A lone phenylalanine stands out among the alanines, leucines and glutamates of one helix in redox-active disulfide protein 2 from Haliscomenobacter. That helix and a neighbouring strand form the site for a 68-residue minibinder. Every structure and binding outcome here is computed, and none is measured.

Target sequence: MEKENKAQITLLGIGSAKDQALKANLLAALEFLHMEVDVVEISNVNEILSYGISGIPALLLDEKVIFQKIVPSVEELCTALNELLQYRDTKQHH

Starting binder: MANLSPREKRLYLRFKERNRAEYLRIAEEAIGERKRKERRPYRITSSIPREIRRAFFPKFLKELEKLQ

Predicted structure:
């Protein structure tokens, strides 16, 4: 059961080409990591602004801003996600 | 899916980047059912990447055949 590894990713963006590229790269990274996550996609401008970020697209992991204003590569996403999610599942691997 | 050598993994990632729109379209189809049935947040389970790979990987294999 994946209840213990219940990471949440938040994607902030309004549907621009860059916002969609971030989502595509995230999905590819999750494929390579074989990780299951909850996803929240926030596209309401007022809601996005409440996160206090510098710009979109943005990706948060459990409310921590990991990327903003850029589209990270699949490799950069794999590295960031693996390091952060490792704390949640240090005894297991995928 | 077949095991990929490190070089094949690099080629696969570049193919995904070059074909991002198609990859995302396939991904949105796989995710869309979850969005309709689940409230925000929605969960990306292991079946989602598998579904995306099943639809997208044949396109990559055809590209590999051109490179041999």
């Amino acid at each position: 059961m994946e209840k213990e590894n219940k990471a949440q990713i938040t994607l902030l963006g309004i549907g621009s080409a860059k916002d969609q590229a971030l989502k595509a790269n995230l999905l590819a990274a999750l494929e390579f990591l074989h990780m299951e996550v909850d996803v929240v996609e926030i596209s309401n401008v007022n809601e996005i602004l409440s996160y206090g970020i510098s710009g979109i697209p943005a990706l948060l992991l459990d409310e921590k801003v990991i990327f903003q204003k850029i589209v990270p590569s699949v490799e950069e996403l794999c590295t960031a996600l693996n390091e952060l999610l490792q704390y949640r599942d240090t005894k297991q691997h995928h | 899916m077949a095991n990929l050598s490190p070089r094949e993994k690099r080629l696969y990632l570049r193919f995904k980047e070059r074909n991002r729109a198609e990859y995302l379209r396939i991904a949105e189809e796989a995710i869309g059912e979850r969005k309709r049935k689940e409230r925000r947040p929605y969960r990306i389970t292991s079946s989602i990447p598998r579904e995306i790979r099943r639809a997208f990987f044949p396109k990559f294999l055809k590209e590999l055949e051109k490179l041999q």

Initially, the binder's first helix lies along the target helix from Gln20 to Phe32, its strand pairs with target Val37 and Val39, and its second helix reaches target Glu31. Each mutant is compared with the parent sequence, meaning the best design so far. Residues belong to the binder unless assigned to the target.

What does p.Tyr12Glu/p.Leu24Ile do to target engagement?

Prediction: Probably weaker engagement. In the parent sequence, Tyr12 rests on target Phe32, and Leu24 on target Gln20 and Ala24. The mutant cannot be placed reliably. A carboxylate is plausibly a poor partner for a phenyl ring, but either change could be responsible.

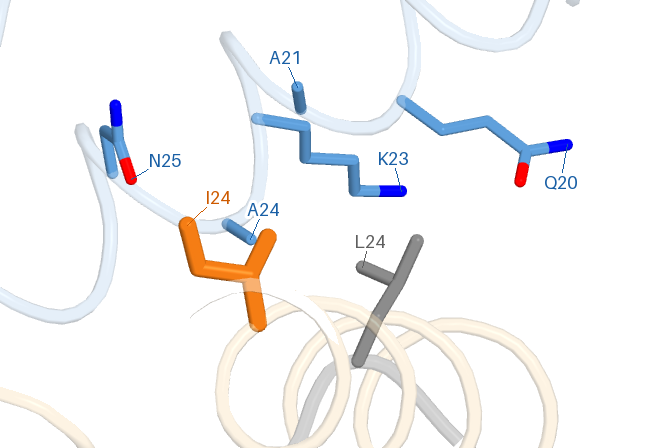
The p.Leu24Ile change, old side chain gray and new orange, is shown near target Gln20, Lys23 and Ala24 in blue. These views use one predicted model apiece and draw its polar contacts as dashes; the text goes by what most predictions agree on, which may be fewer bonds.

Does the p.Lys16Phe/p.Arg43Asn mutant hold onto the target as well as before?

Prediction: Yes, and far better. Lys16 touches only target Ala28, whereas Phe16 covers target Ala24, Asn25, Ala28 and Val74. Asn43 gives up the arginine's salt bridges to target Glu36 and Asp38. A ring filling space above small alanines is the likelier benefit, though neither change is tested alone. Both enter the parent sequence.

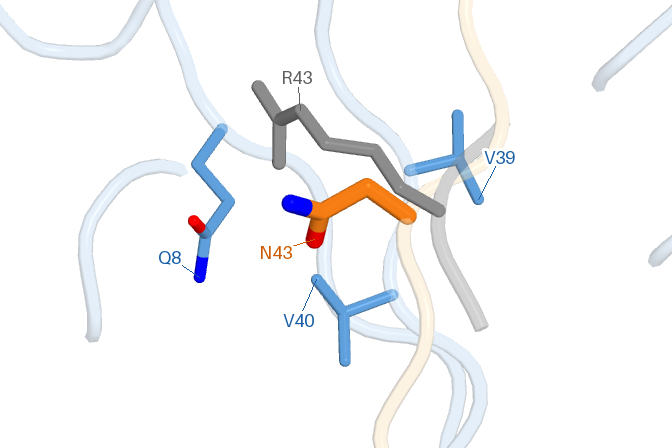
Target Gln8, Val39 and Val40 are shown with p.Arg43Asn.

Could p.Phe16Leu/p.Arg53Asn boost affinity?

Prediction: No, it likely reduces binding greatly. No dependable bound arrangement emerges. Arg53 only grazes target Glu31, so suspicion falls on position 16, where leucine may be too small to span the patch that phenylalanine covers.

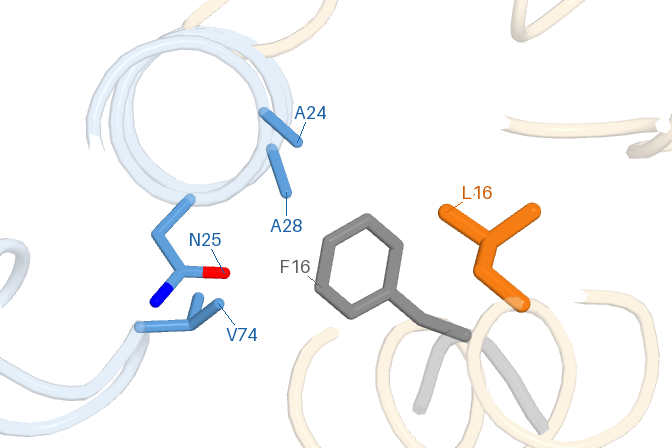
The p.Phe16Leu change appears beside target Ala24, Asn25, Ala28 and Val74.

Does p.Ala2Ile/p.Glu28Arg/p.Tyr42Asn/p.Asn43Tyr weaken binding?

Prediction: Yes, severely. Glu28 forms a salt bridge with target Lys23, and Tyr42 hydrogen-bonds to target Glu41, while Ala2 and Asn43 make little contact. The mutant's placement is uncertain, but reversing a charge beside lysine and removing the strand's aromatic ring could both hurt.

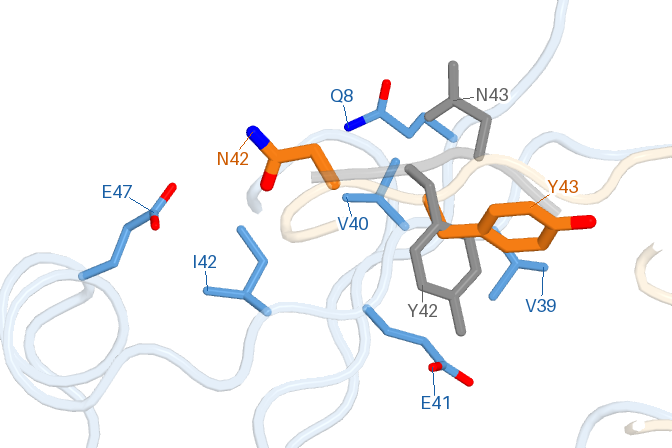
The p.Tyr42Asn/p.Asn43Tyr changes are drawn with target Val39, Val40 and Glu41.

How does p.Phe16Arg/p.Glu33Gln/p.Asn43Arg/p.Glu51Arg affect binding strength?

Prediction: Binding strength decreases. The binder shifts, and Arg16 keeps only Ala28 of the target patch while pairing with target Glu31. Arg43 recovers its salt bridges but sits near the like charge of target Lys6. Positions 33 and 51 make no lasting contact before or after. The added ion pairs apparently cannot replace the ring's packing.

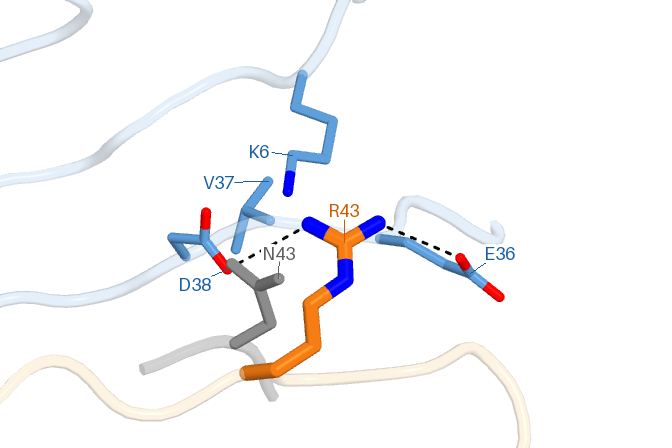
Target Lys6, Glu36 and Asp38 are shown with p.Asn43Arg.

Is the p.Tyr12Val/p.Leu13Tyr/p.Tyr23Leu/p.Ile52Trp mutant a weaker or stronger partner?

Prediction: Much weaker, it appears. Tyr12 and Leu13 normally meet target Phe32, Tyr23 hydrogen-bonds to the target's Glu31 and Ala28 backbone, and Ile52 is peripheral. Leucine cannot supply those hydrogen bonds, but without a trustworthy mutant structure the blame cannot be apportioned.

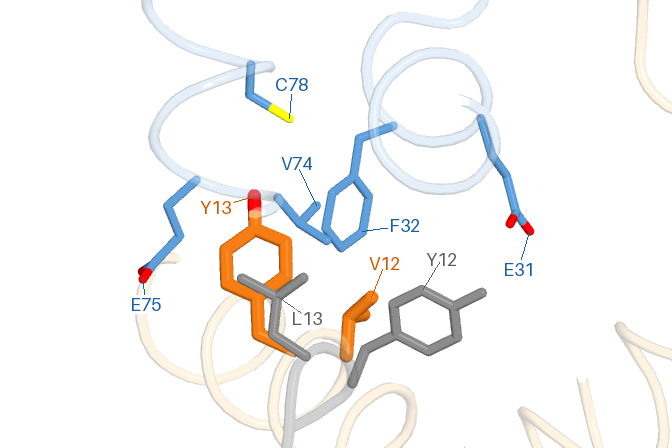
The p.Tyr12Val/p.Leu13Tyr changes appear near target Phe32, Val74 and Glu75.

What follows from p.Glu38Gly/p.Ala55Gly for target engagement?

Prediction: Probably no change in engagement. Neither loop position 38 nor helical position 55 touches the target consistently, with or without glycine, which fits the level outcome. The parent sequence stays as it is.

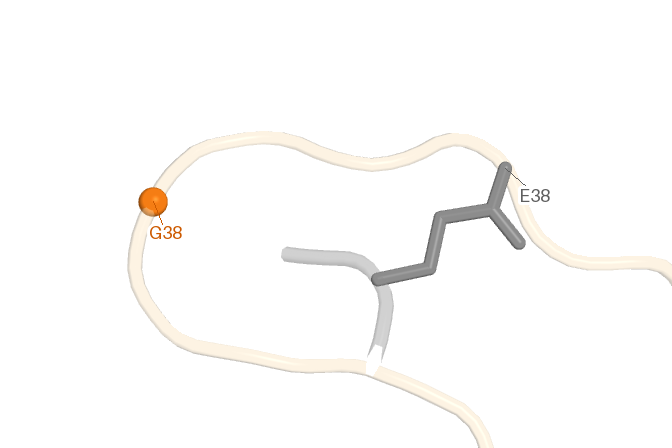
The p.Glu38Gly change is shown with no target residue near enough to draw.

Does the p.Glu38Gly/p.Ile44Tyr/p.Pro49Leu/p.Arg50Val mutant keep its hold on the target?

Prediction: Yes, and it holds on better. Unlike the proline, Leu49 in the second helix nestles against target Leu27, Leu30 and Glu31, and Thr45 gains a hydrogen bond to the backbone of target Val37. Tyr44 loses the isoleucine's contact with target Val39, while positions 38 and 50 remain unengaged. The new hydrophobic packing may explain the gain, although it is not isolated. All four changes carry forward.

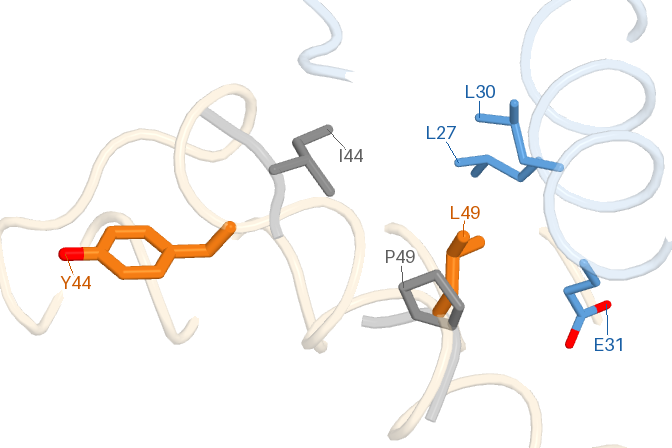
Target Leu27, Leu30 and Glu31 are drawn with p.Ile44Tyr/p.Pro49Leu.

Could p.Met1Val/p.Arg20Leu/p.Thr45Ser/p.Leu49Phe raise affinity?

Prediction: No, it likely lowers it sharply. Met1 lies against target Glu31 and Phe32, and Arg20 crosses target Ala21 and Ala24 to hydrogen-bond with target Asn25. Leu20 cannot form that bond, and the recently gained contacts of Thr45 and Leu49 are also at risk. No reliable complex distinguishes these possibilities.

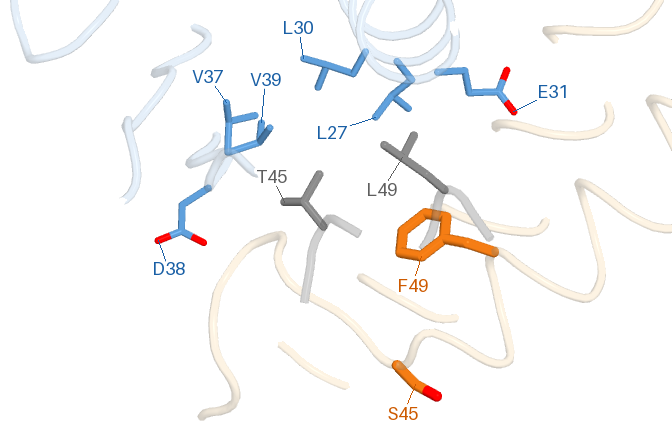
The p.Thr45Ser/p.Leu49Phe changes appear with target Leu27, Leu30, Val37 and Val39.

Is binding weakened by p.Arg20Tyr/p.Ile31Arg?

Prediction: Yes, greatly. The mutant finds no convincing position on the target. Since Ile31 merely brushes target Glu41, the likelier cost is exchanging the flexible reach of Arg20 toward target Asn25 for a rigid ring.

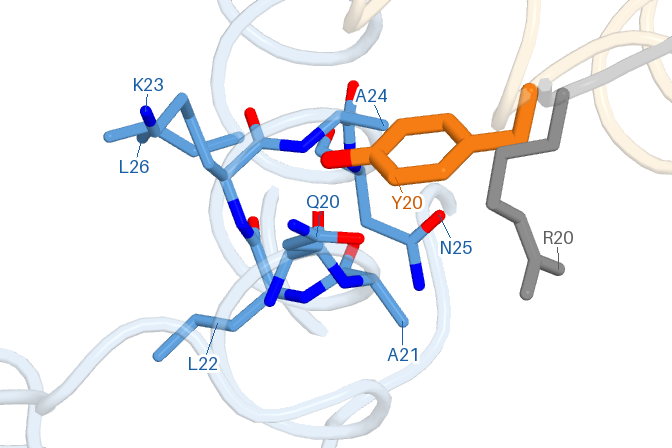
Target Ala21, Ala24 and Asn25 are shown with p.Arg20Tyr.

What is the impact of p.Arg20Leu/p.Thr45His on binding strength?

Prediction: Binding strength decreases steeply. Arg20 again loses its polar tip, and a bulkier histidine replaces Thr45, whose hydroxyl bonds to the target backbone at Val37 and Val39. Either loss could matter, and the mutant's contacts are unresolved.

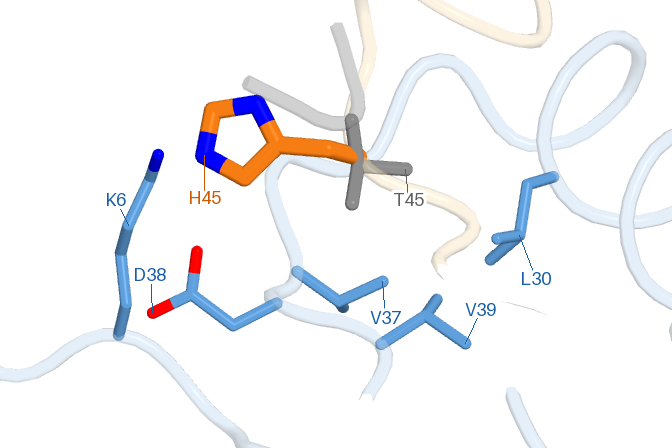
The p.Thr45His change is drawn beside target Val37, Asp38 and Val39.

Does p.Arg20Lys/p.Arg53Leu make a weaker or stronger partner?

Prediction: Far weaker, it appears. No credible docking results, even though lysine keeps the charge at position 20. Arginine's broad hydrogen-bonding group may be what suits target Asn25, but losing Arg53, despite its faint contact with target Glu31, could also contribute.

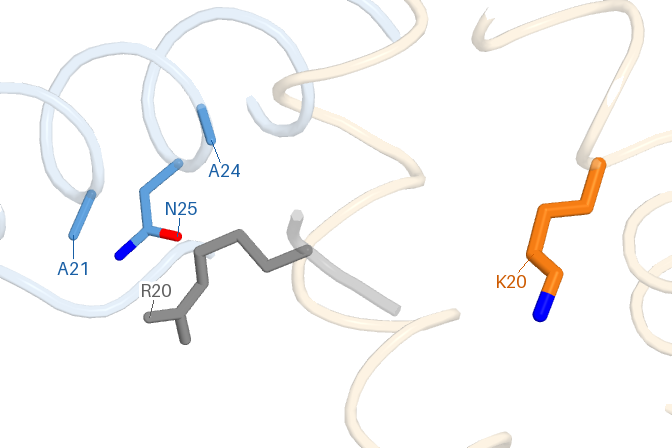
Target Ala21, Ala24 and Asn25 are drawn with p.Arg20Lys.

How does target engagement respond to p.Ala2Ser/p.Tyr23Ile/p.Glu28Trp/p.Tyr42Val?

Prediction: Probably much weaker engagement. Ala2 bonds to target His34 through its backbone, as serine also could. The other changes remove the hydroxyl of Tyr23, the charge paired with target Lys23, and the ring lying along target Asp38 to Val40. These seem costlier, although the mutant's geometry is uncertain.

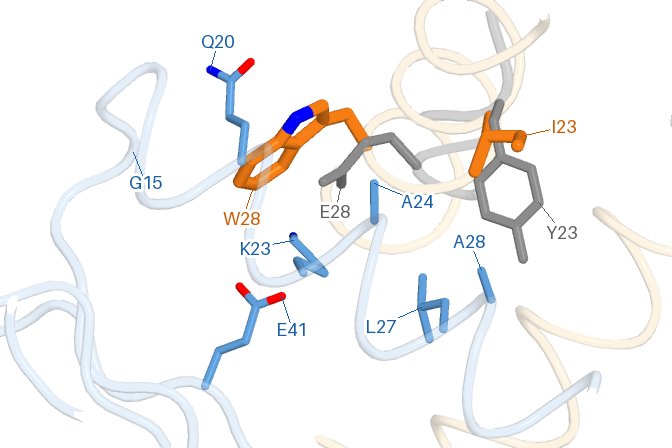
The p.Tyr23Ile/p.Glu28Trp changes appear near target Lys23, Leu27 and Ala28.

Does the p.Ala2Ser/p.Tyr12Val/p.Ser47Glu/p.Lys66Glu mutant hold on as well as the parent sequence?

Prediction: No, far less well. Ser47 and Lys66 have no stable target partners, whereas Tyr12 both leans on target Phe32 and hydrogen-bonds to target Glu31. Valine lacks that reach and hydroxyl, and the added glutamates may repel this acidic site. No firm placement confirms either idea.

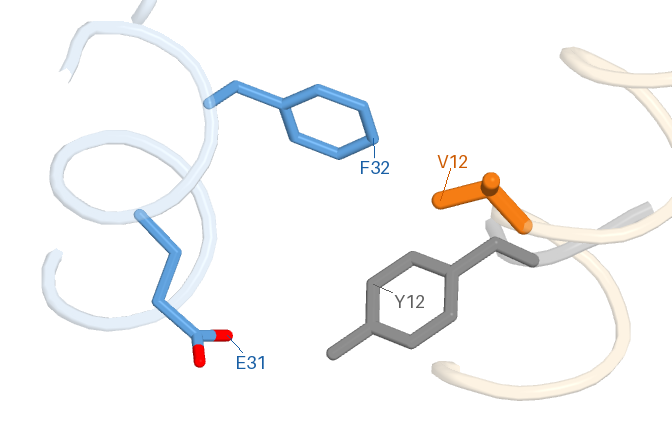
Target Glu31 and Phe32 are shown with p.Tyr12Val.

Might p.Tyr12Glu/p.Asn43His boost binding?

Prediction: No, it likely reduces binding drastically. The complex is again ill-defined. Asn43 only skims target Lys6 and Asp38, so the more plausible cause is Glu12, which removes the ring and would bring negative charge near target Glu31.

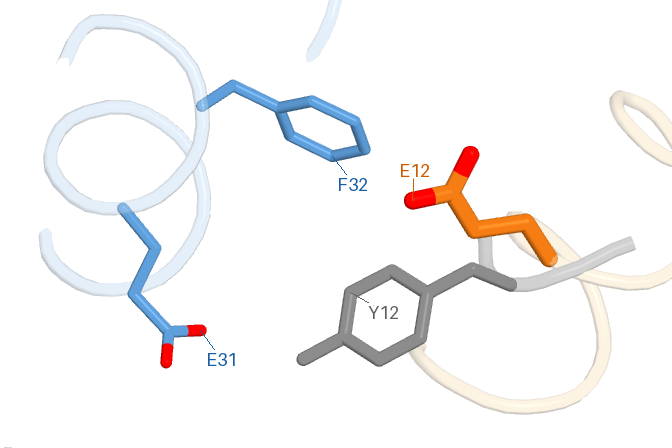
The p.Tyr12Glu change is drawn beside target Glu31 and Phe32.

Does p.Arg20Tyr/p.Tyr23Leu loosen binding?

Prediction: Yes, by a wide margin. Arg20 and Tyr23 each combine packing with hydrogen bonding along the target helix, reaching target Asn25 and Glu31 respectively. The mutant has no clear binding mode, suggesting that a tyrosine one turn earlier cannot stand in for them.

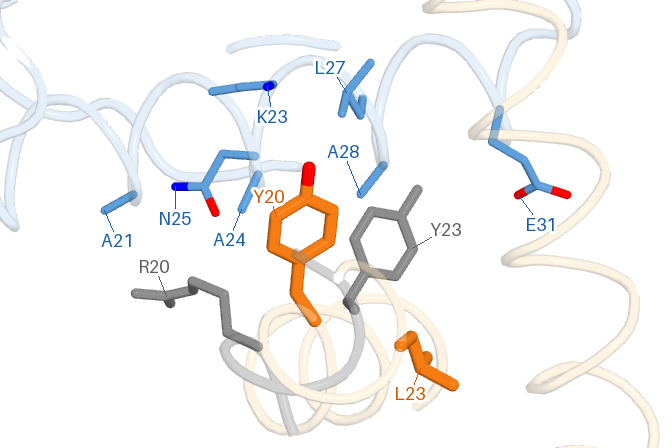
Target Asn25, Leu27, Ala28 and Glu31 are shown with p.Arg20Tyr/p.Tyr23Leu.

What effect does p.Pro41Val have on binding strength?

Prediction: Binding strength increases. Pro41 hardly reaches target Val39, whereas Val41 sits against target Val40, and Gly38 gains backbone hydrogen bonding with target Ser43. Valine favors strands and proline disrupts them, so longer strand pairing plausibly outweighs the costs, including the lost bond from Thr45 to target Val37 and the approach of Glu28 to target Glu41. The change joins the parent sequence.

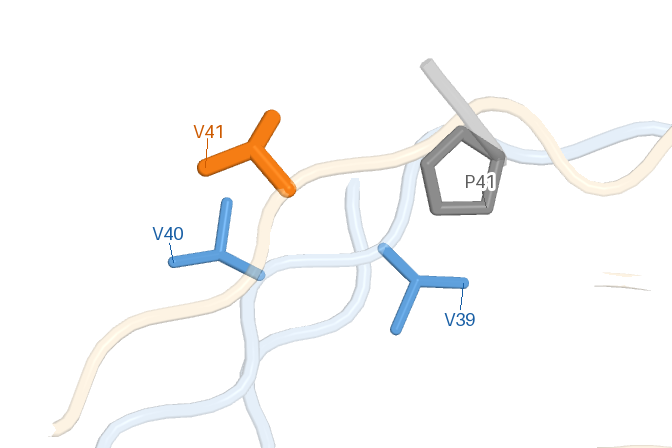
The p.Pro41Val change appears beside target Val39 and Val40.

Is the p.Leu24Val mutant a weaker or stronger partner?

Prediction: Much weaker, it appears. Leu24 spans target Gln20, Lys23 and Ala24, but Val24 reaches only the alanine. Arg20 also trades its packing on that alanine for a bond to the backbone of target Ala21. Valine is probably too short here, and its branching suits a helix less well.

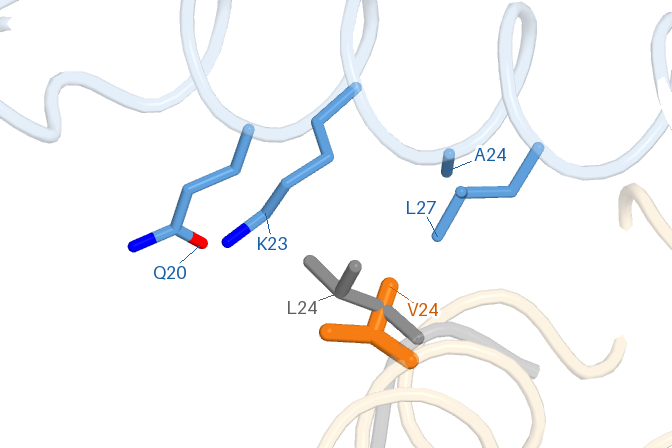
Target Gln20, Lys23, Ala24 and Leu27 are drawn with p.Leu24Val.

The best design overall carries p.Lys16Phe/p.Glu38Gly/p.Pro41Val/p.Arg43Asn/p.Ile44Tyr/p.Pro49Leu/p.Arg50Val and is predicted to bind far better than the starting binder.

Final sequence: MANLSPREKRLYLRFFERNRAEYLRIAEEAIGERKRKGRRVYNYTSSILVEIRRAFFPKFLKELEKLQ

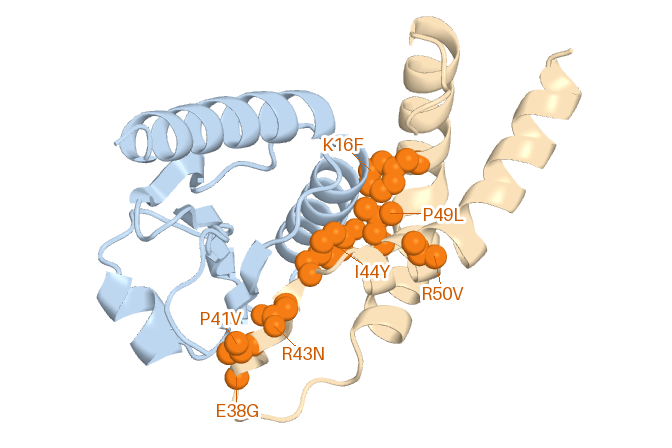
The whole final complex shows the target in pale blue and the binder in pale orange, with side chains that differ from the start as orange spheres.

Against the target helix, the predictions favor large side chains: Phe16 over the target's alanines and Val74, Tyr12 and Leu13 at target Phe32, and the full length of Leu24. They also favor keeping Arg20, Tyr23 and Glu28 as partners for target Asn25, Glu31 and Lys23 respectively. Of these positions, only 24 is tested alone.

Along the target strand, they favor backbone pairing from Gly38 to Tyr44, with valine at 41 and Tyr42 against target Val39 and Glu41. In the final model, Tyr44 covers target Leu27 and Leu30, while Leu49 and Arg53 meet target Glu31 and His34. The predictions argue against proline at 41 and shortening Leu24 and, less directly, against removing the interface's aromatic rings, replacing Arg20, or trading broad nonpolar packing for extra salt bridges.